# Mutating a minibinder against acyl-ACP thioesterase

The target is the acyl-ACP thioesterase from Dethiosulfovibrio.

Target sequence: MTMDPWLEDFRLRIYEVGPDGLATATTIMNVFQEAASHHAESLDMGYPQLSPRSIGWALTKFRLTMVRYPRYGETVTIRTWPRAGKRIFAYRDVEFSVNGERVGIGSSVWCLLDLQARKALSLAKALDGFPCRDERLFPDEIPSVPSCDGAWEWCWSATPRFSELDLNGHVNNSVYLGWAVEPLPRDYPLSRMPREILFAFKREISSDMEVFSRASRMGDNLTVHSLEDRDGGELAKVSIKWL

Starting binder sequence: SEELRAFAEELRARINDEEQREAVRRLLAELENARPEEIDDLVEQFLELMSRLAEANGGSFLEFLNEFEEFSVGQDDEQIIEFMASVLRRILRR

Backbone model:
């Protein structure tokens, strides 16, 4: 059986675009996460239903492919759905459109966590059904995020700001992506478009943790990124293929 | 995978509680006698155990979950059972 996709419109606001007037990859990820949250709520497995049970969704991997980034004032139509889950893993696809024309697609891997016991939960045991749609936007699973094979070229650091915390008091996933790009020389992202992004989330960041963002080129149009704690422990990995 | 091997080695080096080691031994024994129809329950037990061990010993179970997901996508049930057993054996190695 296959469910209908979730459809939702988001008109881009002035604070959701960068200096070039285009939505940032962080905005695209936020718009997706908002639509995904609304869809999960409509299926009785969203934040309001799960938080009283001390259960929450954790994003573990994300893949995005963009044809173009929408500009200020455009309305982005999100079309998103869960795919069939596998044991503890839930999968979700997303299509981004403007005026009926696809501008990007994404896929994601999630798991359901018992936040008190700090363990992953079986979807079948923790949820009353898991409705899904058979449609897949990518033929393959999300690939591994490549590692840097040499010294890091660029580094940046920050401590999370209060405004960067989510409903659970943790740093919002899209903030990680923004931090991953920060070490790049400004000319790099201003003259290029992120065509393909791979994101692997490894550890949650607490509000008082200093985070070190490292980046390096790996070929002509590929950058690799690691967010690390003070001791070099990986918090997240990102790779970006630029156009 | 090198990352999964490294993760198991970190746990091996940090586990100093015999109750933790006994929990690993018990699950390994179940995996060594496992039937394919038992795999979903065994995966849950394995990931729960890895979660507890990572939390108690300063590791990251989300990293492990990512690597396990990547591994498991292209594997049949017997390969997944053998992989889980190999991780537990490495944790117990002296």
């Amino acid at each position: 059986m296959t469910m209908d996709p979730w459809l939702e419109d988001f008109r881009l606001r002035i604070y959701e675009v960068g200096p070039d007037g285009l939505a940032t990859a962080t905005t695209i990820m936020n718009v997706f996460q908002e639509a995904a949250s609304h869809h999960a709520e409509s299926l009785d497995m969203g934040y309001p239903q799960l938080s009283p049970r001390s259960i929450g969704w954790a994003l573990t991997k994300f893949r995005l492919t963009m044809v173009r980034y929408p500009r200020y004032g455009e309305t982005v139509t999100i079309r998103t759905w869960p795919r069939a889950g596998k044991r503890i893993f839930a999968y979700r696809d997303v299509e981004f459109s403007v005026n009926g024309e696809r501008v990007g697609i994404g896929s994601s891997v999630w798991c359901l966590l018992d936040l008190q016991a700090r363990k992953a939960l079986s979807l079948a045991k923790a949820l009353d059904g898991f409705p899904c749609r058979d449609e897949r936007l990518f033929p393959d699973e999300i690939p591994s995020v490549p590692s840097c094979d040499g010294a890091w070229e660029w580094c940046w650091s920050a401590t999370p700001r209060f405004s960067e915390l989510d409903l659970n008091g943790h740093v919002n996933n899209s903030v990680y992506l923004g931090w991953a790009v920060e070490p790049l020389p400004r000319d790099y992202p201003l003259s290029r478009m992120p065509r393909e992004i791979l994101f692997a989330f490894k550890r949650e960041i607490s509000s008082d943790m200093e985070v070190f963002s490292r980046a390096s080129r790996m070929g002509d149009n590929l950058t690799v990124h690691s967010l690390e704690d003070r001791d070099g422990g990986e918090l997240a990995k990102v790779s970006i293929k630029w156009l | 995978s090198e990352e999964l091997r490294a993760f198991a080695e970190e746990l091996r080096a940090r586990i100093n509680d015999e109750e933790q080691r006994e929990a690993v031994r018990r699950l390994l024994a179940e995996l060594e006698n496992a039937r394919p129809e038992e795999i979903d329950d065994l995966v849950e037990q394995f990931l729960e155990l890895m979660s507890r061990l990572a939390e108690a010993n300063g590791g990251s179970f989300l990293e492990f979950l990512n690597e396990f997901e990547e591994f498991s996508v292209g594997q049949d049930d017997e390969q997944i059972i053998e992989f889980m057993a190999s991780v537990l054996r490495r944790i117990l190695r002296r």

All structures and changes in binding described here are computed predictions, not experimental observations.

## Design 1: F61->Y and E63->N

Is predicted binding lower or higher after F61->Y and E63->N in the starting binder?

Result: Neither; it is essentially the same. Y61 trades the phenylalanine's contact with target L113 for one with R118, and hydrogen bonds to the backbone of target A120. N63 removes a negative charge near target E234 and adds a hydrogen bond to target K202. These plausible gains bring no net benefit, so the starting binder remains the reference, the best design so far, on which each new one is built.

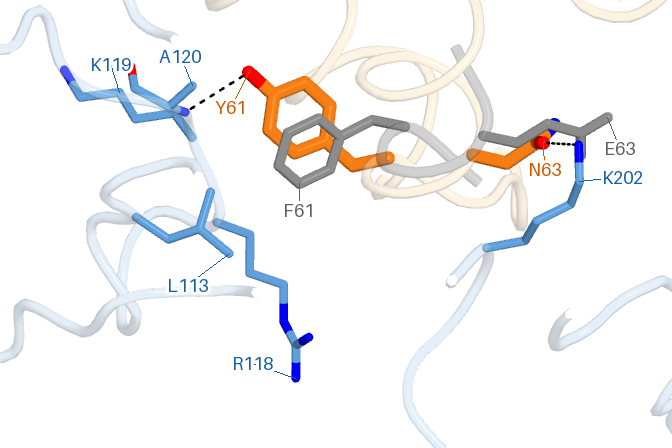
F61->Y and E63->N, with old side chains in gray, new ones in orange, and target L113, R118, K119, A120 and K202 in blue. These views use one predicted model apiece and draw its polar contacts as dashes; the discussion ignores those that don't recur across predictions.

## Design 2: E63->K, E69->R and E70->P

Do E63->K, E69->R and E70->P reduce the binder's predicted affinity?

Result: Yes, it seems to fall sharply. In the reference, binder E69 and E70 both form salt bridges with target K61. The new design cannot be placed reliably, but likely causes are the loss of both acids, an arginine facing that lysine, and a proline disturbing helix 4.

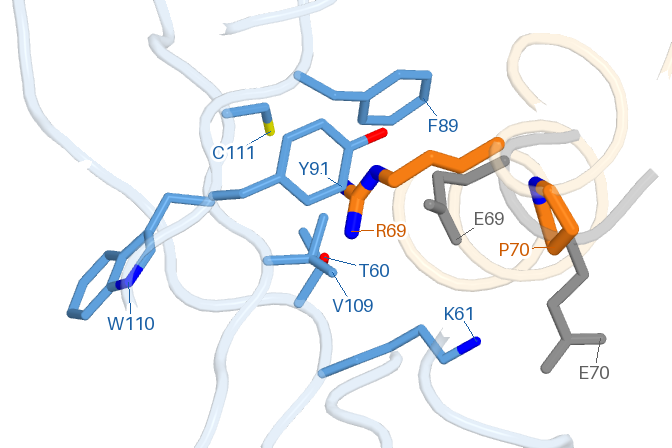
E69->R and E70->P laid onto the reference pose, near target K61, F89, Y91 and V109.

## Design 3: D40->Y and E63->N

True or false: relative to the reference, D40->Y and E63->N are predicted to favor binding.

Result: False; they are predicted to disfavor it. In helix 3, Y40 rests against target R87 where the aspartate forms a salt bridge, and binder V43 loses its contact with that arginine. N63 behaves as in design 1, so suspicion falls on the tyrosine, although it is not tested alone.

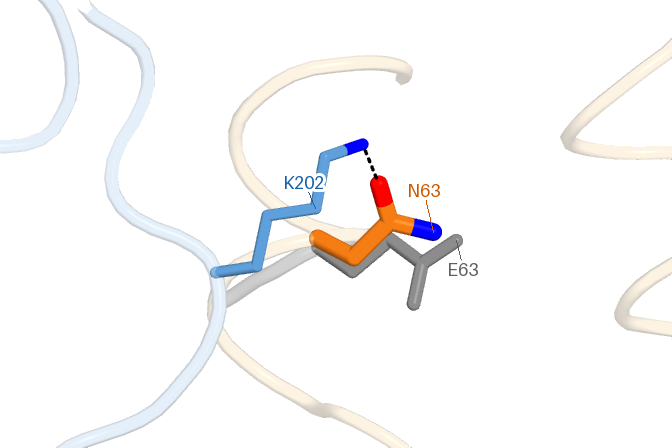
E63->N beside target K202.

## Design 4: L65->H and E69->K

Are L65->H and E69->K expected to increase affinity for the target?

Result: No; a large decrease is expected. In helix 4 of the reference, L65 lies against target I88 and C111, while E69 pairs with target K61. The new binding geometry is uncertain, but histidine may be too polar for the leucine's site, and lysine may repel target K61.

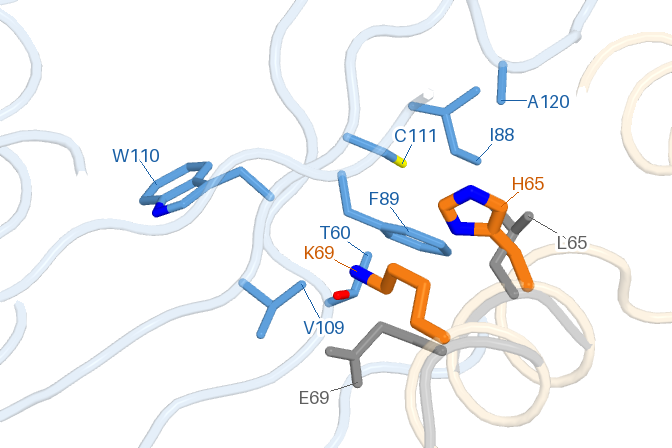
L65->H and E69->K laid onto the reference pose, near target I88, F89, V109 and C111.

## Design 5: E44->L and F68->N

Is modelled binding lower or higher after E44->L and F68->N?

Result: Lower. Binder E44, in helix 3, hydrogen bonds to target S122 and pairs with target K125, which a leucine side chain cannot do. Binder F68, in helix 4, offers target F89 an aromatic surface that asparagine lacks. Either loss could matter, though no dependable structure shows what replaces these contacts.

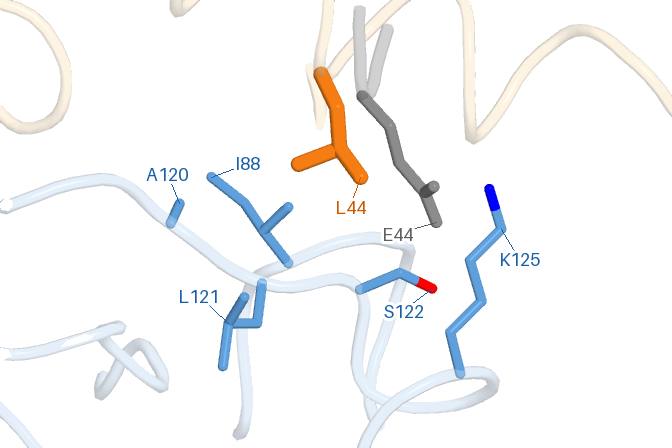
E44->L near target L121, S122 and K125.

## Design 6: V43->Y, N66->M and E70->L

Do V43->Y, N66->M and E70->L reduce computed affinity?

Result: Yes, it seems to decrease. Y43, in helix 3, reaches target I88 as well as R87. In helix 4, M66 gains contact with target A200 and K202 but gives up hydrogen bonds to target T60 and F201. L70 only grazes target K61 and S144, the glutamate's polar partners. The added packing apparently fails to repay the lost polar bonds.

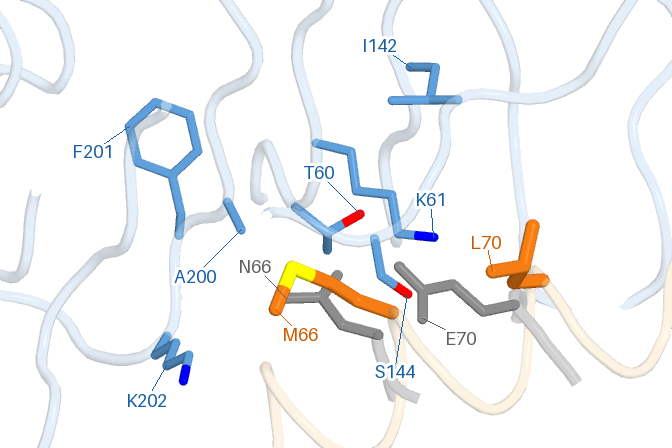
N66->M and E70->L among target T60, K61, S144, A200 and K202.

## Design 7: D40->T, V43->I and E70->L

True or false: D40->T, V43->I and E70->L would improve predicted binding over the reference.

Result: False; they would weaken it. The complex is too uncertain to read new contacts from. In the reference, V43 touches target R87, while D40 and E70 pair with target R87 and K61, respectively. Removing these acids is a plausible cause, consistent with designs 3 and 6.

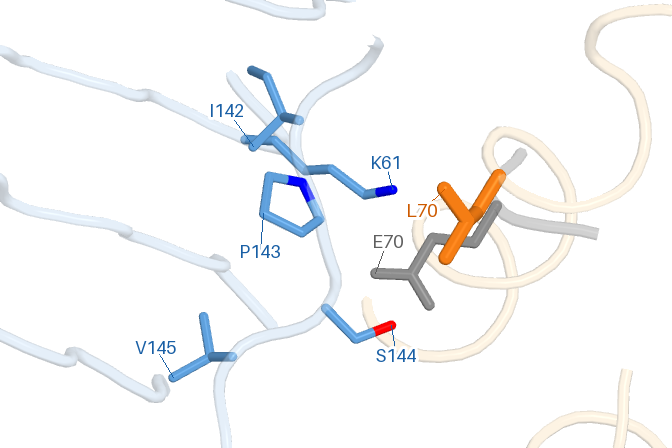
E70->L near target K61, I142 and S144.

## Design 8: V43->I and N66->E

Are V43->I and N66->E expected to increase the binder's affinity?

Result: Yes, an increase is expected, and this design becomes the reference. The slightly longer I43 touches target I88 in addition to R87. E66 exchanges hydrogen bonds to target T60 and F201 for contact with A200 and a salt bridge with K202. An acid plausibly suits this spot between target K61 and K202, but either mutation could supply the gain. It comes despite some losses, including the salt bridge from binder D40 to target R87.

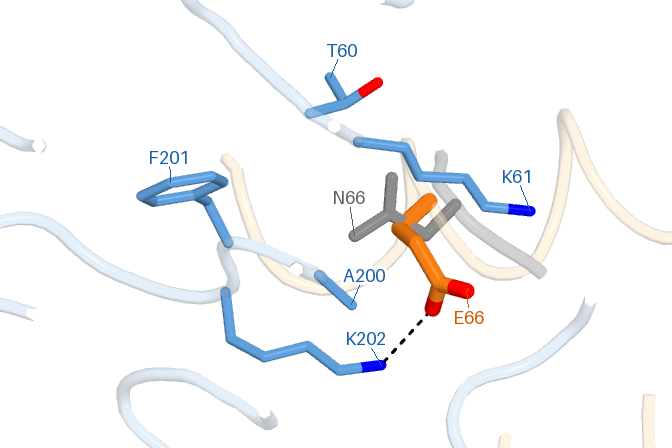
N66->E among target T60, K61, A200, F201 and K202.

## Design 9: E69->P and D77->Y

Is predicted binding lower or higher after E69->P and D77->Y?

Result: Much lower. In the reference, E69 lies on target F89 and V109 and hydrogen bonds to Y91, while D77, in helix 5, pairs with target R87. No trustworthy pose emerges, but proline probably distorts helix 4, and tyrosine cannot form the salt bridge.

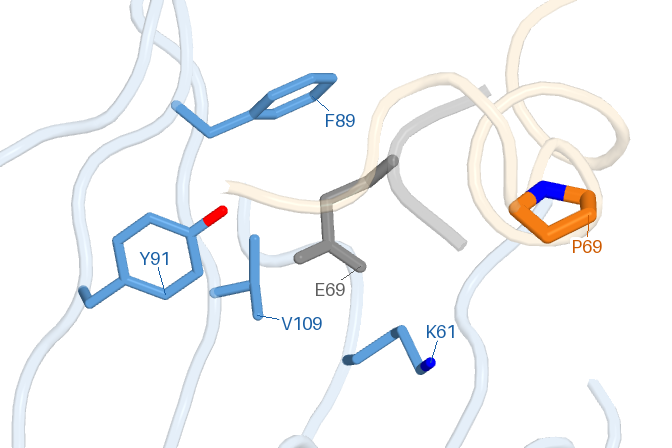
E69->P laid onto the reference pose, near target K61, F89, Y91 and V109.

## Design 10: S60->Y, V73->H and D77->Q

Do S60->Y, V73->H and D77->Q reduce modelled affinity?

Result: Yes, it seems to drop steeply. In the binder's loops, Y60 loses the serine's contact with target R203, and H73 only brushes target E141, on which the valine rests. Q77 gives up the salt bridge with target R87. The whole binder also shifts, making the cost hard to assign.

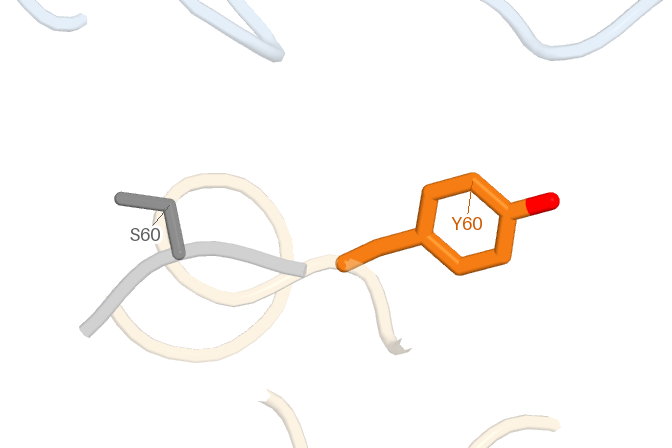
S60->Y, with the old binder laid onto the new pose and no target residue close enough to draw.

## Design 11: E48->K, L65->Y and E66->G

True or false: relative to the reference, E48->K, L65->Y and E66->G are predicted to favor binding.

Result: False; weaker binding is predicted. Y65 keeps contact with target C111, reaches L113 and hydrogen bonds to the backbone of A120. However, G66 loses the salt bridge with target K202, and K48, in helix 3, sets a positive charge against target K119. Losing the two acids may outweigh the tyrosine's new contacts.

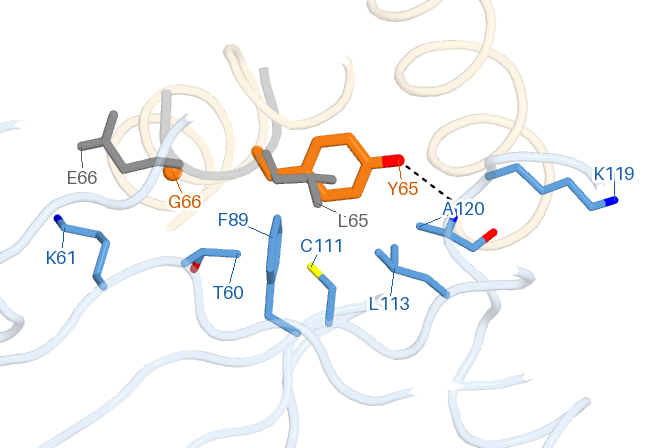
L65->Y and E66->G near target T60, K61, C111, L113 and A120.

## Design 12: A56->R and G59->M

Are A56->R and G59->M expected to raise affinity?

Result: No; a large decrease is expected. Neither binder position 56, in helix 3, nor 59, in the following loop, holds a steady target contact before or after, so the contacts do not explain this. The loop may need glycine's backbone flexibility.

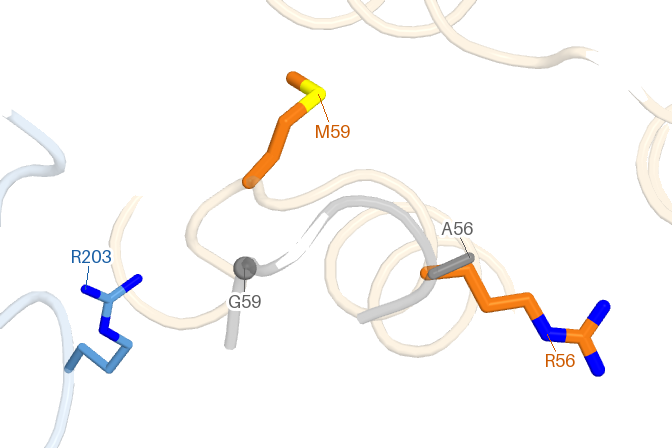
A56->R and G59->M, shown with target R203.

## Design 13: E66->K and E69->Y

Is computed binding lower or higher after E66->K and E69->Y?

Result: Far lower. With no reliable placement, the explanation rests on the reference. K66 would put a positive charge between target K61 and K202, where the glutamate forms a salt bridge with the latter. Y69 may also be too bulky beside target F89 and V109.

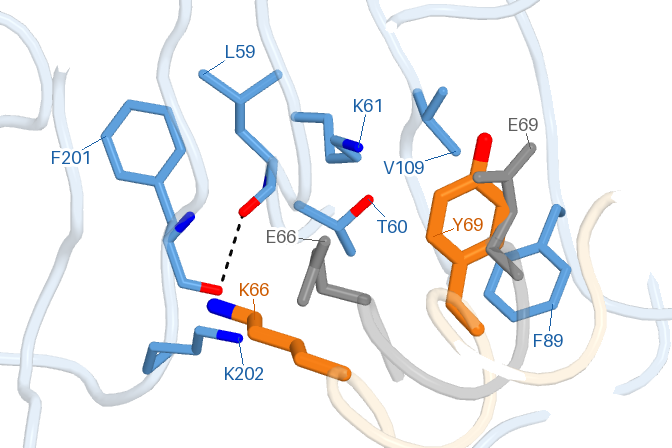
E66->K and E69->Y near target K61, F89, V109 and K202.

## Design 14: E55->Y, L62->Y and Q75->W

Do E55->Y, L62->Y and Q75->W reduce predicted affinity?

Result: Yes, it seems to decline. Loop residue Y62 leaves target L113, spreads along target F201 to E204 and hydrogen bonds to E204. Meanwhile Y55, in helix 3, still touches target R118 but forms no salt bridge, and loop residue W75 loses a backbone hydrogen bond to target R87. These polar losses may outweigh the broader packing.

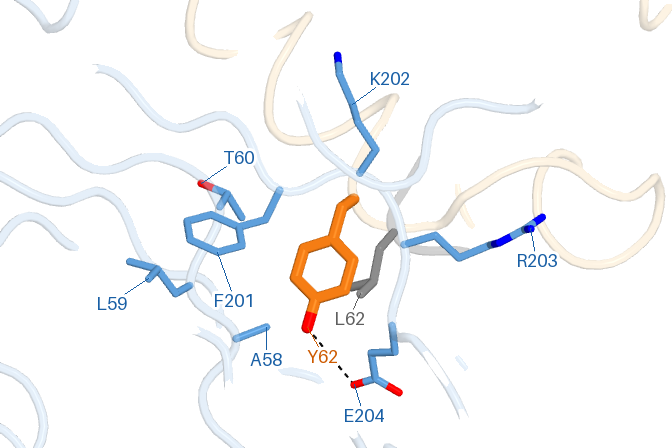
L62->Y beside target A58, F201, K202, R203 and E204.

## Design 15: E44->Q, E48->D and E55->R

True or false: E44->Q, E48->D and E55->R would improve modelled binding over the reference.

Result: False; they would weaken it greatly. Along helix 3, D48 gains a salt bridge with target K119, but Q44 loses one with target K125, and R55 hardly meets target R118, the glutamate's partner. Making this helix less negative probably suits the basic surface opposite it poorly.

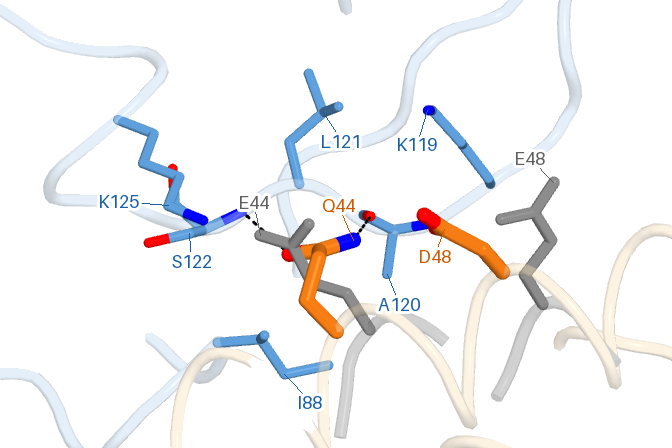
E44->Q and E48->D near target K119, A120, S122 and K125.

## Design 16: E69->H and E70->S

Are E69->H and E70->S expected to increase affinity for the target?

Result: Yes, an increase is expected, and both mutations pass into the reference. H69 keeps the glutamate's contacts with target F89, Y91 and V109, adds packing against K61 and Y91, and hydrogen bonds to K61. S70 moves its hydrogen bond from target S144 to K61. Acids are evidently not required here: a compact, largely neutral ring and a small hydroxyl seem to serve well together.

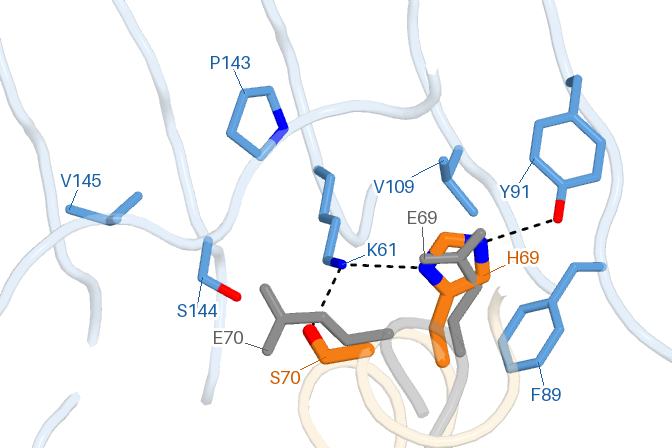
E69->H and E70->S among target K61, F89, Y91, V109 and S144.

## Design 17: Q45->N, E63->N and I80->V

Is predicted binding lower or higher after Q45->N, E63->N and I80->V?

Result: Higher, making this design the reference. The mutated sites explain little. Binder position 45, in helix 3, has no steady target contact, loop position 63 still only skims target K202, and position 80, in helix 5, still rests on target R87. The benefit may be indirect, since binder E48 gains a salt bridge with target K119, and binder S72 a backbone hydrogen bond to target R87.

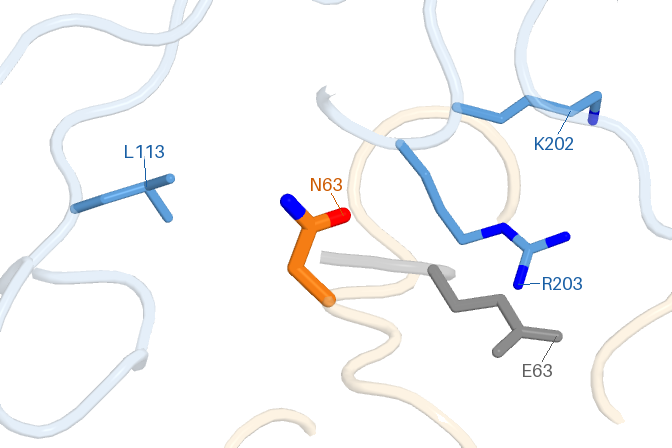
E63->N near target L113, K202 and R203.

## Design 18: L31->I and D76->T

Do L31->I and D76->T reduce computed affinity?

Result: Yes, it seems to decrease. Position 31, in helix 2, makes no steady target contact either way. Loop residue T76 gains a backbone hydrogen bond to target R87, which the aspartate scarcely reaches, so the contacts do not account for the decline. Lost negative charge or altered packing within the binder could be responsible.

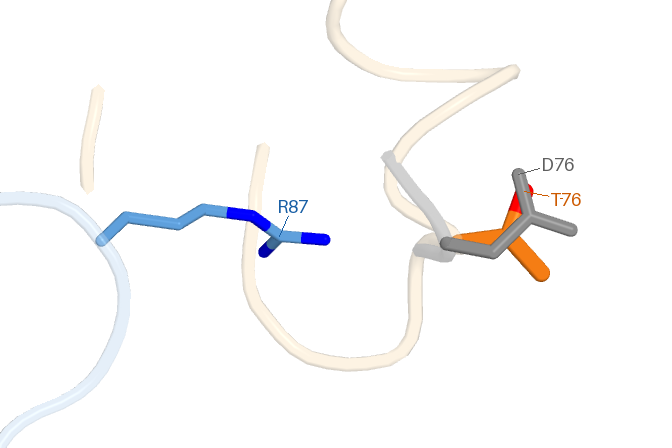
D76->T beside target R87.

## What this target wants from a binder

Design 17 is the best overall and is predicted to bind far better than the starting binder. It carries V43->I, Q45->N, E63->N, N66->E, E69->H, E70->S and I80->V.

Final binder sequence: SEELRAFAEELRARINDEEQREAVRRLLAELENARPEEIDDLIENFLELMSRLAEANGGSFLNFLEEFHSFSVGQDDEQVIEFMASVLRRILRR

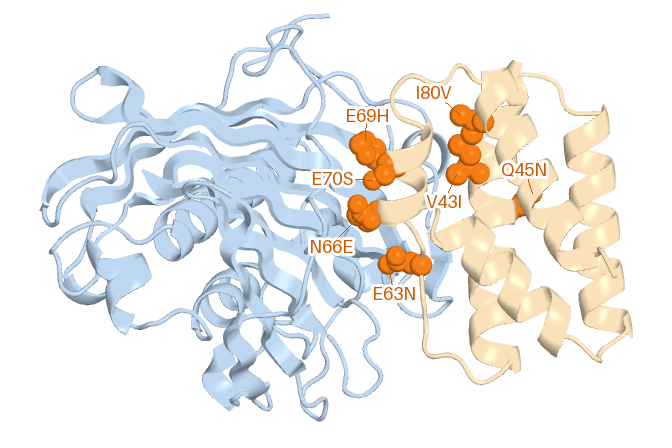
The final complex, with the target in pale blue, the binder in pale orange and side chains that differ from the start as orange spheres.

The predictions favor acids facing the target's lysines and arginines. Binder D41 and E44 pair with target K125, E48 with target K119, E55 with target R118, and D77 with target R87. Binder E3, E66 and E67 all pair with target K202.

They also favor nonpolar side chains between these charges: binder I43 against target R87 and I88, L65 against target C111, and F68 against target F89. Around target K61, the preferred combination is histidine at binder position 69, which also engages target F89, Y91 and V109, and serine at 70.

Every design changes several residues, so single-position rules remain inferences. With that caution, the predictions disfavor lysine or arginine at binder positions 48, 55, 66 and 69, proline in helix 4, leucine at 70, and bulky replacements for G59 or S60. Designs that trade a salt-bridging acid for a large nonpolar side chain or tyrosine consistently have weaker predicted binding, even when they add contacts elsewhere.